# Side-chain swaps in a minibinder against an HTH cro/C1-type domain-containing protein

The target was an HTH cro/C1-type domain-containing protein from the Terrabacteria group, or possibly one domain of it: MIKIGGDTVNERIKKLRQALNLSQDEFGKRLGVTRGAITNIELNKVEPKPLFVDLICREFNASENWIRTGEGEMFVEKTESEELAAFFGDLLKDEPDFRHRLIAAMSRLTLDEWKVLEKLAVEAVEGIKKDGSE

The starting design was a 73-residue minibinder with four helices: SIRERSRRFFRRARRRRRRNIPARALVLIFALLADDKDVREPARRVADALDNPDEVTEEEFDRDLDAVLDALD

This is the structural model for those sequences.
């Protein structure tokens, strides 16, 4: 009979690594630590510090609540808004031209406004094609 | 570059396999901003594939996406 032991933070870190299909070496490299540091955590020899857990969550998009308590989902799924904010934040690091400024202004739209804009964009693309066909 | 950041954004949006209205709107708007009639159909296919990622291969998606982004440059 195989017992599933873990309900500790250390064991959930191991489960996260295994779900990502990463070796201890690969996992450590992503976090800037040695394979041995990962091994010691997974063998319960070292208690992971809170800042290290924060790093794991940021690097692998893991849920802090799940890592700390076991509750909820293992992974945090970024919302459409969070993905857009990251995309627009990256764009604003370049020297902006008009196109960058226009696209960046769109970052402030709500989802409902995006739905309207999406409809208009589809109509503009399809209407132009239809006109060109005629 | 906006091209490389956009390429990563749309590829990630496709991989999430969830409806992504802003991503659909953006690729269509990119085609309109490029002012190139030849990329409007590729842009529509990318937008459709974002809703239905299993209907096209990754290679087909990337080809259409790159056509739109190349025209924007």
């Amino acid at each position: 009979m195989i017992k599933i032991g873990g309900d500790t933070v250390n064991e959930r870190i191991k489960k996260l690594r295994q779900a990502l299909n990463l070796s201890q070496d690969e996992f450590g490299k992503r976090l800037g630590v040695t394979r041995g540091a990962i091994t010691n955590i997974e063998l319960n020899k070292v208690e992971p510090k809170p800042l290290f857990v924060d790093l794991i969550c940021r690097e692998f998009n893991a849920s802090e609540n799940w890592i700390r308590t076991g509750e909820g989902e293992m992974f945090v799924e970024k919302t459409e808004s969070e993905e857009l904010a990251a995309f627009f934040g990256d764009l604003l690091k370049d020297e902006p031209d008009f196109r960058h400024r226009l696209i960046a202004a769109m970052s402030r739209l709500t989802l409902d406004e995006w739905k309207v804009l999406e409809k208009l964009a589809v109509e503009a693309v399809e209407g132009i094609k239809k006109d060109g066909s005629e | 570059s906006i091209r490389e950041r956009s390429r990563r954004f749309f590829r990630r949006a496709r991989r999430r396999r969830r409806r992504n209205i802003p991503a659909r709107a953006l690729v269509l708007i990119f085609a309109l901003l490029a002012d190139d009639k030849d990329v409007r159909e590729p842009a529509r296919r990318v937008a459709d594939a974002l809703d239905n990622p299993d209907e096209v291969t990754e290679e087909e998606f990337d080809r259409d996406l790159d056509a739109v982004l190349d025209a924007l440059d």

The site lay in the largely helical C-terminal part of the target. It offered a hydrophobic surface that included L84, F87, L91, I103, M106, W114, L117 and V125, along with charged residues such as E83, D90, D94, E118 and K129. In the starting design, binder helix 1 ran along the target from E83 to D94, and helix 2 covered much of the hydrophobic surface. Helix 3 reached target I128 and K129, while the end of helix 4 touched target R99.

All structures and binding effects described here were computed, and none was measured. Each variant was compared with the reference, meaning the best design up to that point.

1. The swaps R18K and P22L, made together, were predicted to weaken binding. Binder R18, in the loop before helix 2, had no stable partner, whereas P22, early in that helix, rested against target L84 and W114. The variant could not be placed reliably on the target, so its contacts were unknown. Losing a compact, rigid proline at the interface seemed the likelier cause, but the pair did not separate the two effects. Neither swap was kept.

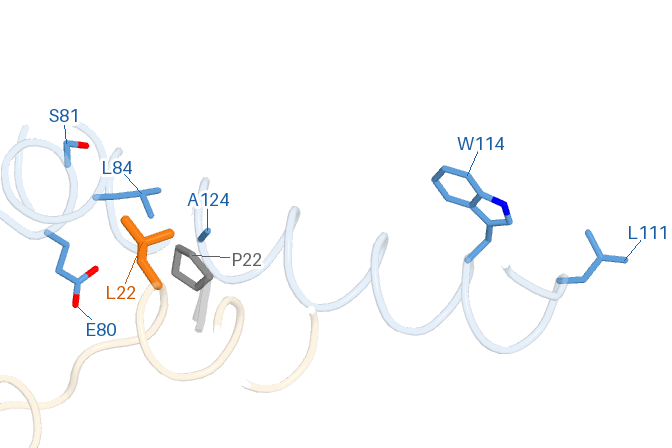
Close-up of P22L, with the old side chain in gray, the new one in orange and target residues, including L84, L111 and W114, in blue. Dashes in these pictures mark polar contacts in a single prediction; the text goes by what most predictions agree on, which may be fewer bonds.

2. With S1K, at the binder's N-terminus, predicted binding stayed about the same. The serine had made no lasting contact with the target, and the variant's binding mode was uncertain. Nothing suggested that the added positive charge had found a useful partner, and S1 remained.

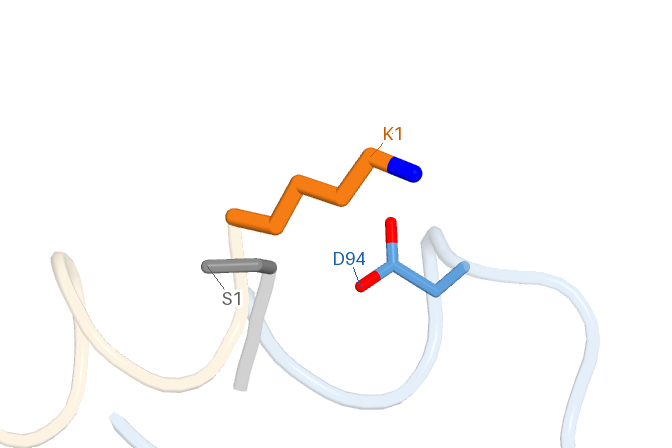
S1K near target D94, with the variant laid onto the earlier design's pose.

3. The calculation disfavored I21H, at the start of helix 2. The isoleucine had lain against target W114, K115 and E118, where it could meet an aromatic ring and the carbon stems of two charged side chains. A flat, polar histidine ring may have fitted this spot less well, although there was no dependable model of the new complex to show it. The reference kept I21.

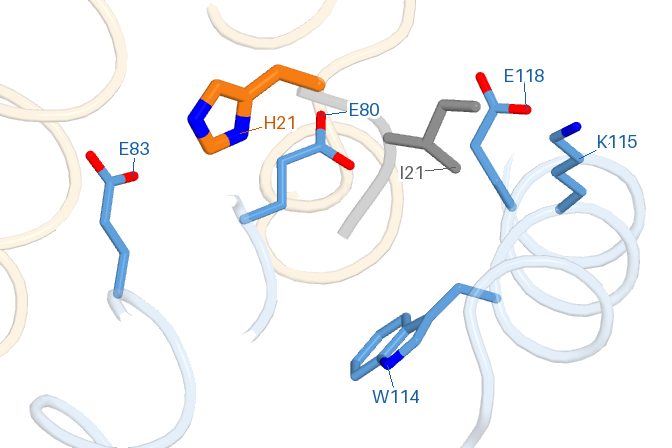
I21H superimposed on the earlier design's pose, beside target W114, K115 and E118.

4. Reversing a charge in helix 1 with R5E made little difference to predicted binding. Binder R5 had leaned on target D90 and formed a salt bridge with D94. A glutamate near two aspartates might have been expected to cost something, so the result suggested that this salt bridge was worth little. The new side chain's position was unresolved, and the swap was dropped.

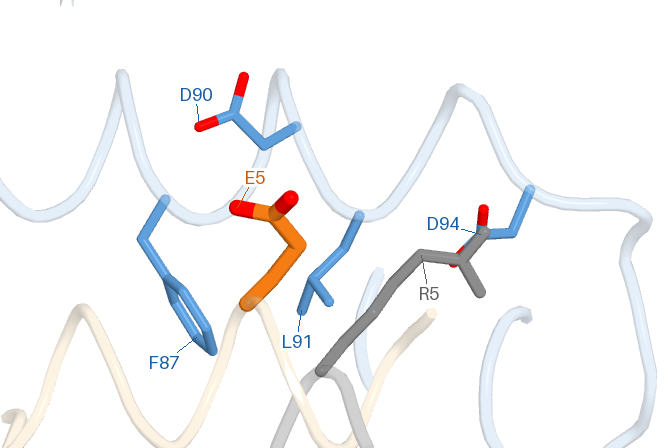
R5E with target F87, D90, L91 and D94.

5. Combining I2F in helix 1 with I21V in helix 2 left the prediction essentially unchanged. Binder I2 had touched target L91, and I21 had sat by target W114, K115 and E118. Both swaps preserved hydrophobic character, one adding bulk and the other removing it. With no trustworthy placement of the variant, it was unclear whether both were harmless or their effects cancelled. Neither was carried forward.

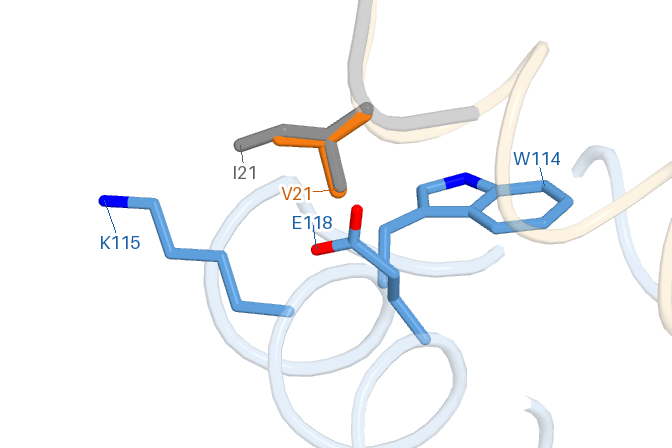
I21V beside target W114, K115 and E118.

6. A25Q, in helix 2, was predicted to weaken binding. The alanine's methyl group had fitted against target W114 and E118. Alanine lets helices approach closely, and a longer, polar glutamine probably lacked room, though the variant's arrangement was too uncertain to confirm this. A25 stayed.

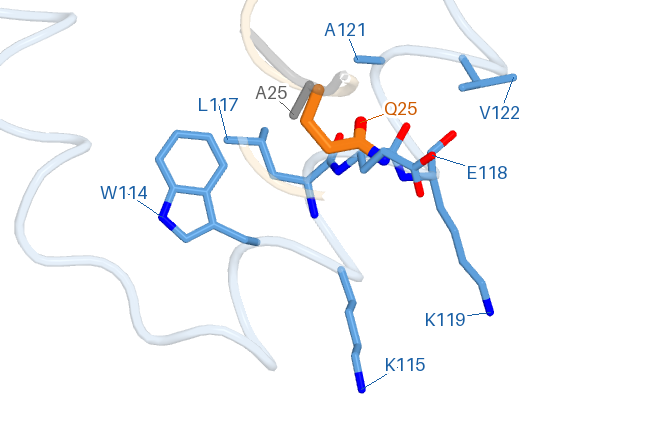
A25Q laid onto the earlier design's pose, among target residues including W114, L117, E118 and A121.

7. L72F, near the end of helix 4, was predicted to strengthen binding. The leucine's only steady contact had been a backbone hydrogen bond to target R99. Phenylalanine kept that bond and also settled against target R99, H100 and I103, while binder L33 gained contact with target L102. The broad ring appeared to cover a surface that leucine had left unused. This variant became the reference.

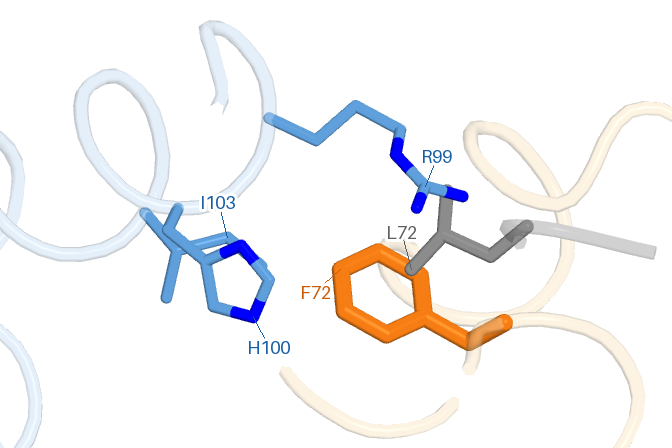
L72F with target R99, H100 and I103.

8. The helix 1 swap R5S was strongly favored by the calculation. In the current reference, binder R5 lay against target D90 and formed its salt bridge with that residue. Serine stayed in contact with D90 and made a hydrogen bond to it, although binder S6 lost its contact with target F87. Since arginine and glutamate had performed alike in variant 4, size and geometry probably mattered more here than charge. A short hydroxyl side chain can engage a carboxylate without the cost of immobilizing a long, flexible chain. R5S joined L72F in the reference.

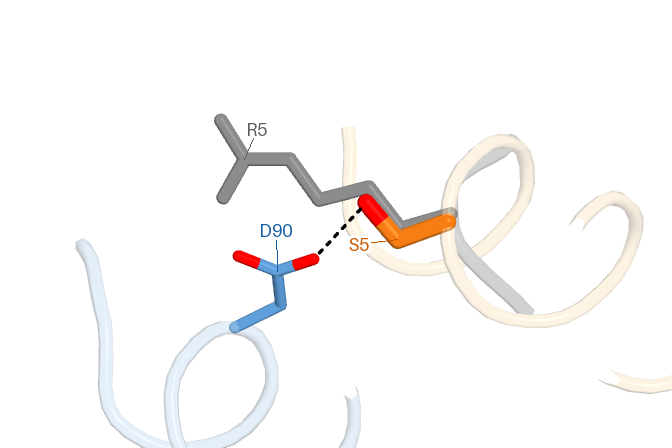
R5S next to target D90.

9. I21T, at the start of helix 2, was neither favored nor disfavored. Threonine met the same target residues as isoleucine, namely W114, K115 and E118. Both side chains branch at the beta carbon, and that shared shape may explain why threonine was tolerated where histidine had not been. The reference did not change.

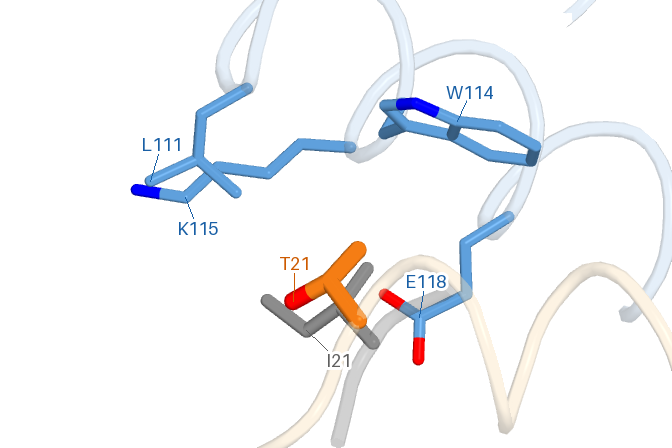
I21T with target L111, W114, K115 and E118.

10. Further along helix 2, L32W was predicted to weaken binding greatly. Leucine had contacted both A124 and V125 of the target, but tryptophan reached only A124. A new contact between binder R12 and target E83 did not make up the difference. The bulky indole apparently could not follow the target helix as leucine did, showing that a larger hydrophobic group need not pack better. L32 was retained.

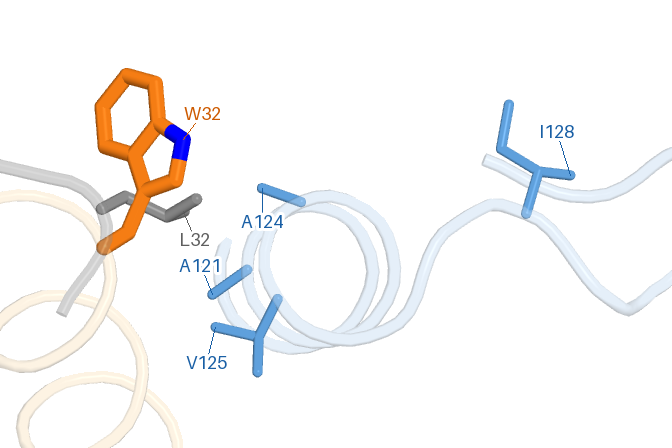
L32W facing target A121, A124, V125 and I128.

11. The pair I21T and R40L was favored by the calculation. Binder T21 again preserved the contacts of isoleucine. In helix 3, R40 had touched only target I128, whereas leucine lay against both V125 and I128. Salt bridges also appeared between binder R18 and target E80, and between binder E41 and target K129. Because I21T alone had been neutral on the same reference, the gain most likely came from R40L, which put a nonpolar side chain against a nonpolar patch. Both swaps were carried forward.

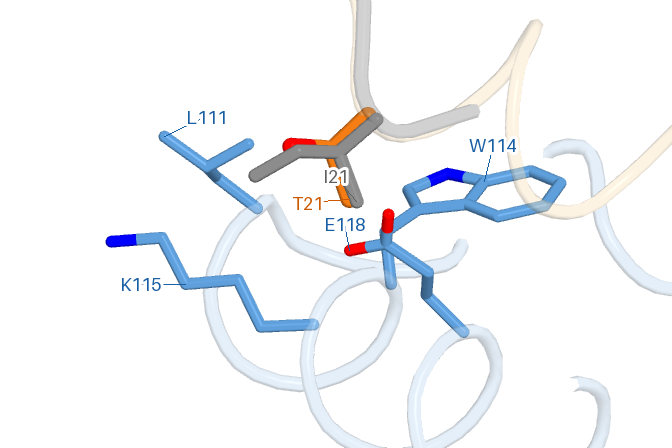
I21T, one of the two swaps, near target L111, W114, K115 and E118.

12. Making L26D and F72W together caused a large drop in predicted binding. Binder L26, in helix 2, had nestled against target F87 and W114, and F72 had covered target R99, H100 and I103. No reliable complex emerged for the variant. Burying a charged aspartate against aromatic rings is usually costly, and tryptophan may have been too large at position 72, but neither swap could be blamed individually. Both were discarded.

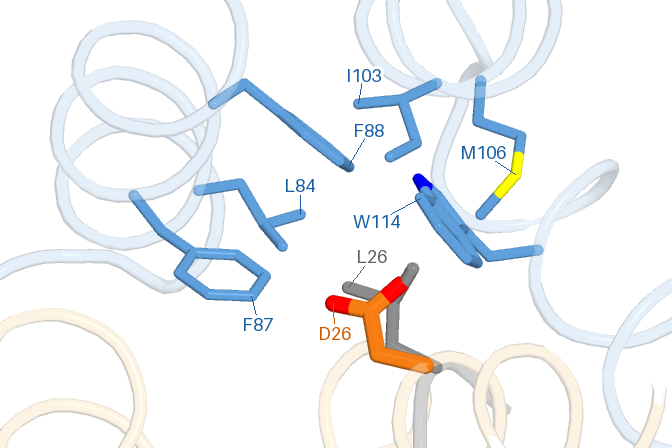
L26D among target L84, F87, F88, I103, M106 and W114.

13. T21V had no appreciable effect on the prediction. Valine, which has a methyl where threonine has a hydroxyl, maintained the contacts with target W114, K115 and E118. Isoleucine, threonine and valine thus seemed interchangeable at this end of helix 2, consistent with shape counting for more than polarity. The reference kept T21.

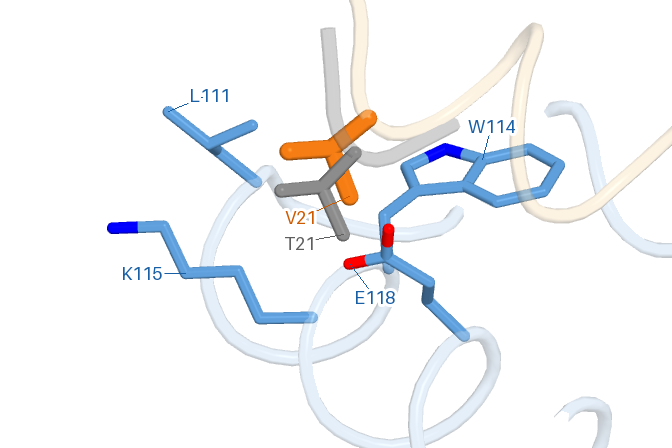
T21V alongside target L111, W114, K115 and E118.

14. F72L, which restored the original residue in helix 4, was strongly disfavored. Leucine held on to target R99, backbone hydrogen bond included, but no longer reached H100 or I103. Binder L33 also lost target L102, while binder S6 regained target F87. This largely mirrored variant 7 and supported the inference that the phenyl ring's wider coverage was what counted. F72 stayed.

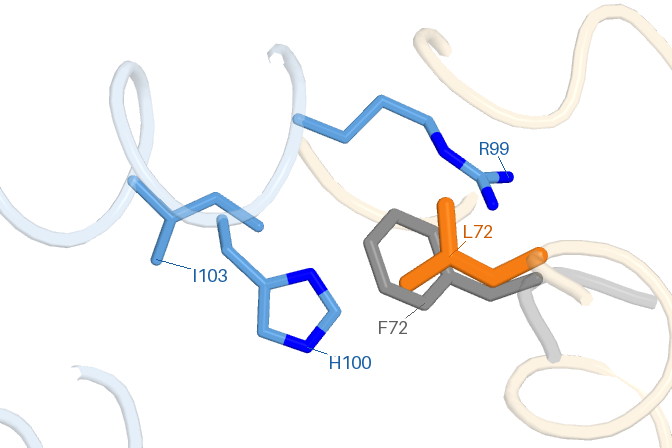
F72L beside target R99, H100 and I103.

15. The loop swap R18K, now on its own, left predicted binding about where it was. Arginine had formed a salt bridge with target E80, which lysine only grazed. Exposed salt bridges often contribute little because water competes for both charges. The result also pointed toward P22L as the cause of the loss in variant 1, although the reference had changed since then. R18 was retained.

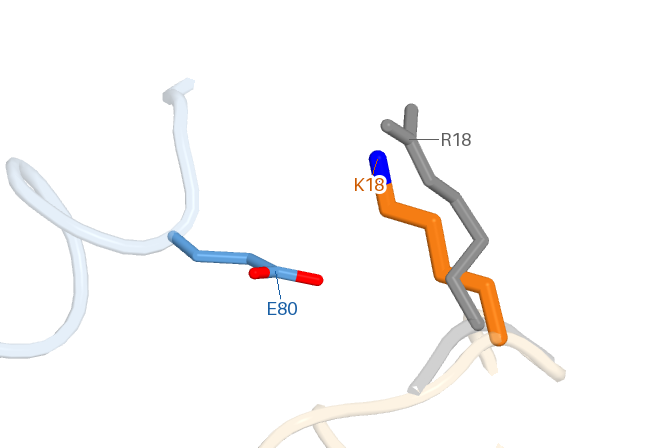
R18K near target E80.

16. Removing the same loop charge with R18Q was also neutral in the calculation. Glutamine made only marginal contact with target E80, and binder L33 came away from target L102. Neither the salt bridge nor that contact therefore appeared essential. The swap was not adopted.

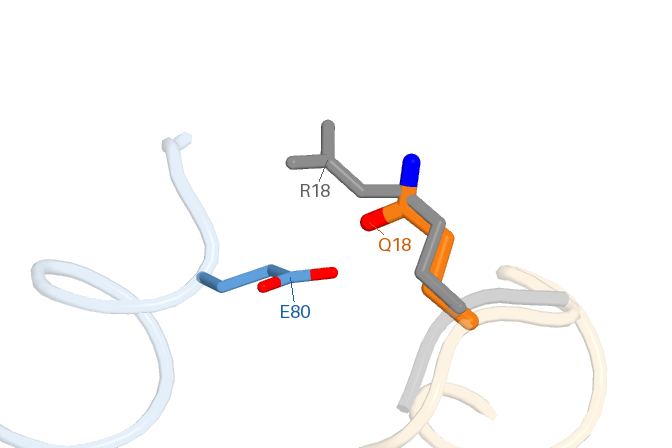
R18Q near target E80.

17. In helix 2, L32R was predicted to weaken binding by a wide margin. In this reference, leucine fitted against target A121, A124 and V125. Arginine kept only A124, adding a hydrogen bond to its backbone, and binder L33 lost contact with target L102. One polar bond apparently could not replace a snug hydrophobic fit. With tryptophan also disfavored, the position seemed to need both the moderate size and the nonpolar character of leucine, which remained in place.

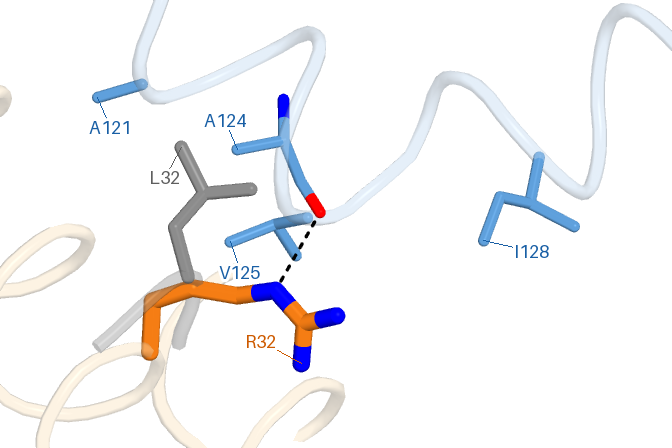
L32R facing target A121, A124, V125 and I128.

18. The calculation favored I2S, at the beginning of helix 1. Serine touched target L91 just as isoleucine had, so the contacts did not explain the gain. Serine often suits the start of a helix and is comfortable in water, but such a role here was only a possibility. The swap entered the reference.

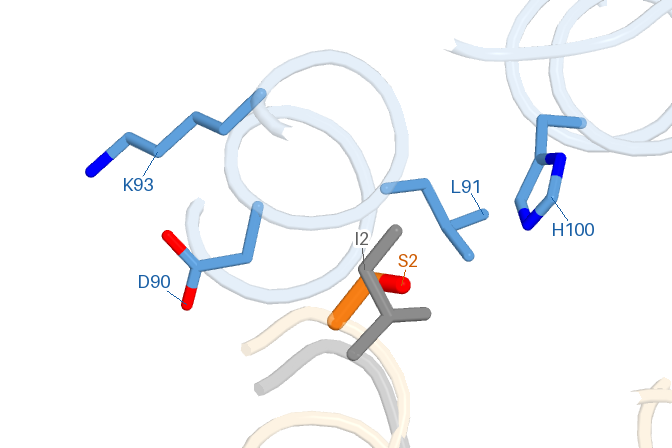
I2S with target D90, L91, K93 and H100.

19. At the N-terminus, S1I was predicted to weaken binding sharply. Both serine and isoleucine merely brushed target D94. Elsewhere, binder L28 gained contact with target V125 and binder L33 lost target L102, a loss that had been tolerated in variant 16. These shifts did not account for so large an effect, though a hydrophobic group may have been poorly suited to the chain end. S1 was kept.

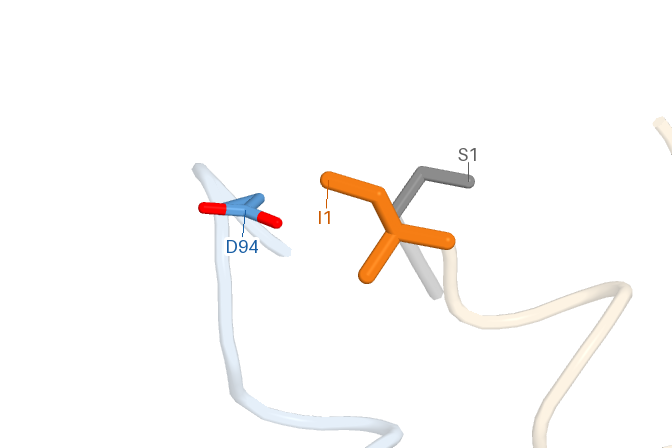
S1I near target D94.

The best design overall was variant 18, which carried I2S, R5S, I21T, R40L and L72F. It was predicted to bind far more strongly than the starting design, and its interface was modelled with confidence.

Its sequence was: SSRESSRRFFRRARRRRRRNTPARALVLIFALLADDKDVLEPARRVADALDNPDEVTEEEFDRDLDAVLDAFD

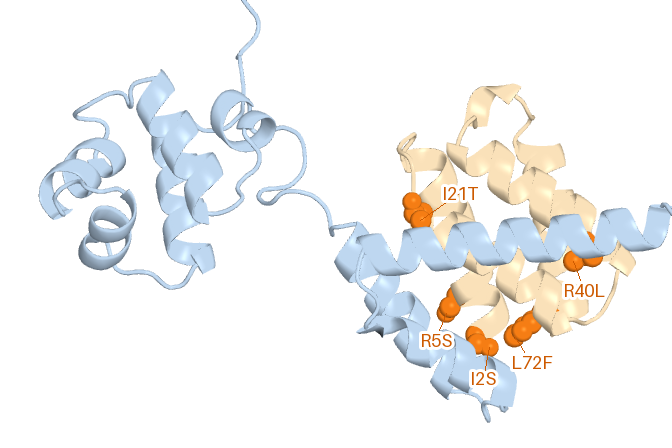
The whole final complex, with the target in pale blue, the binder in pale orange and the side chains that differ from the start as orange spheres.

For this target, the predictions favored a closely fitted hydrophobic core on binder helix 2. P22, A25 and L26 gathered around target W114, I29 and F30 met target I103, and L32 lay against target A121, A124 and V125. Among the residues tried, alanine was preferred at binder position 25 and leucine at 32, while position 21 accepted any of the three beta-branched side chains. Phenylalanine at 72 extended the core over target R99, H100 and I103, and leucine at 40 appeared to do the same over target V125 and I128.

Near the binder's N-terminus, the calculation preferred small polar residues, above all a serine at position 5 that hydrogen-bonded to target D90, and also a serine at 2. Salt bridges from binder positions 5 and 18 seemed dispensable. The predictions argued against histidine at 21, glutamine at 25, tryptophan or arginine at 32, leucine at 72 and isoleucine at 1. P22L, L26D and F72W also called for caution, although each was tested only as part of a disfavored pair.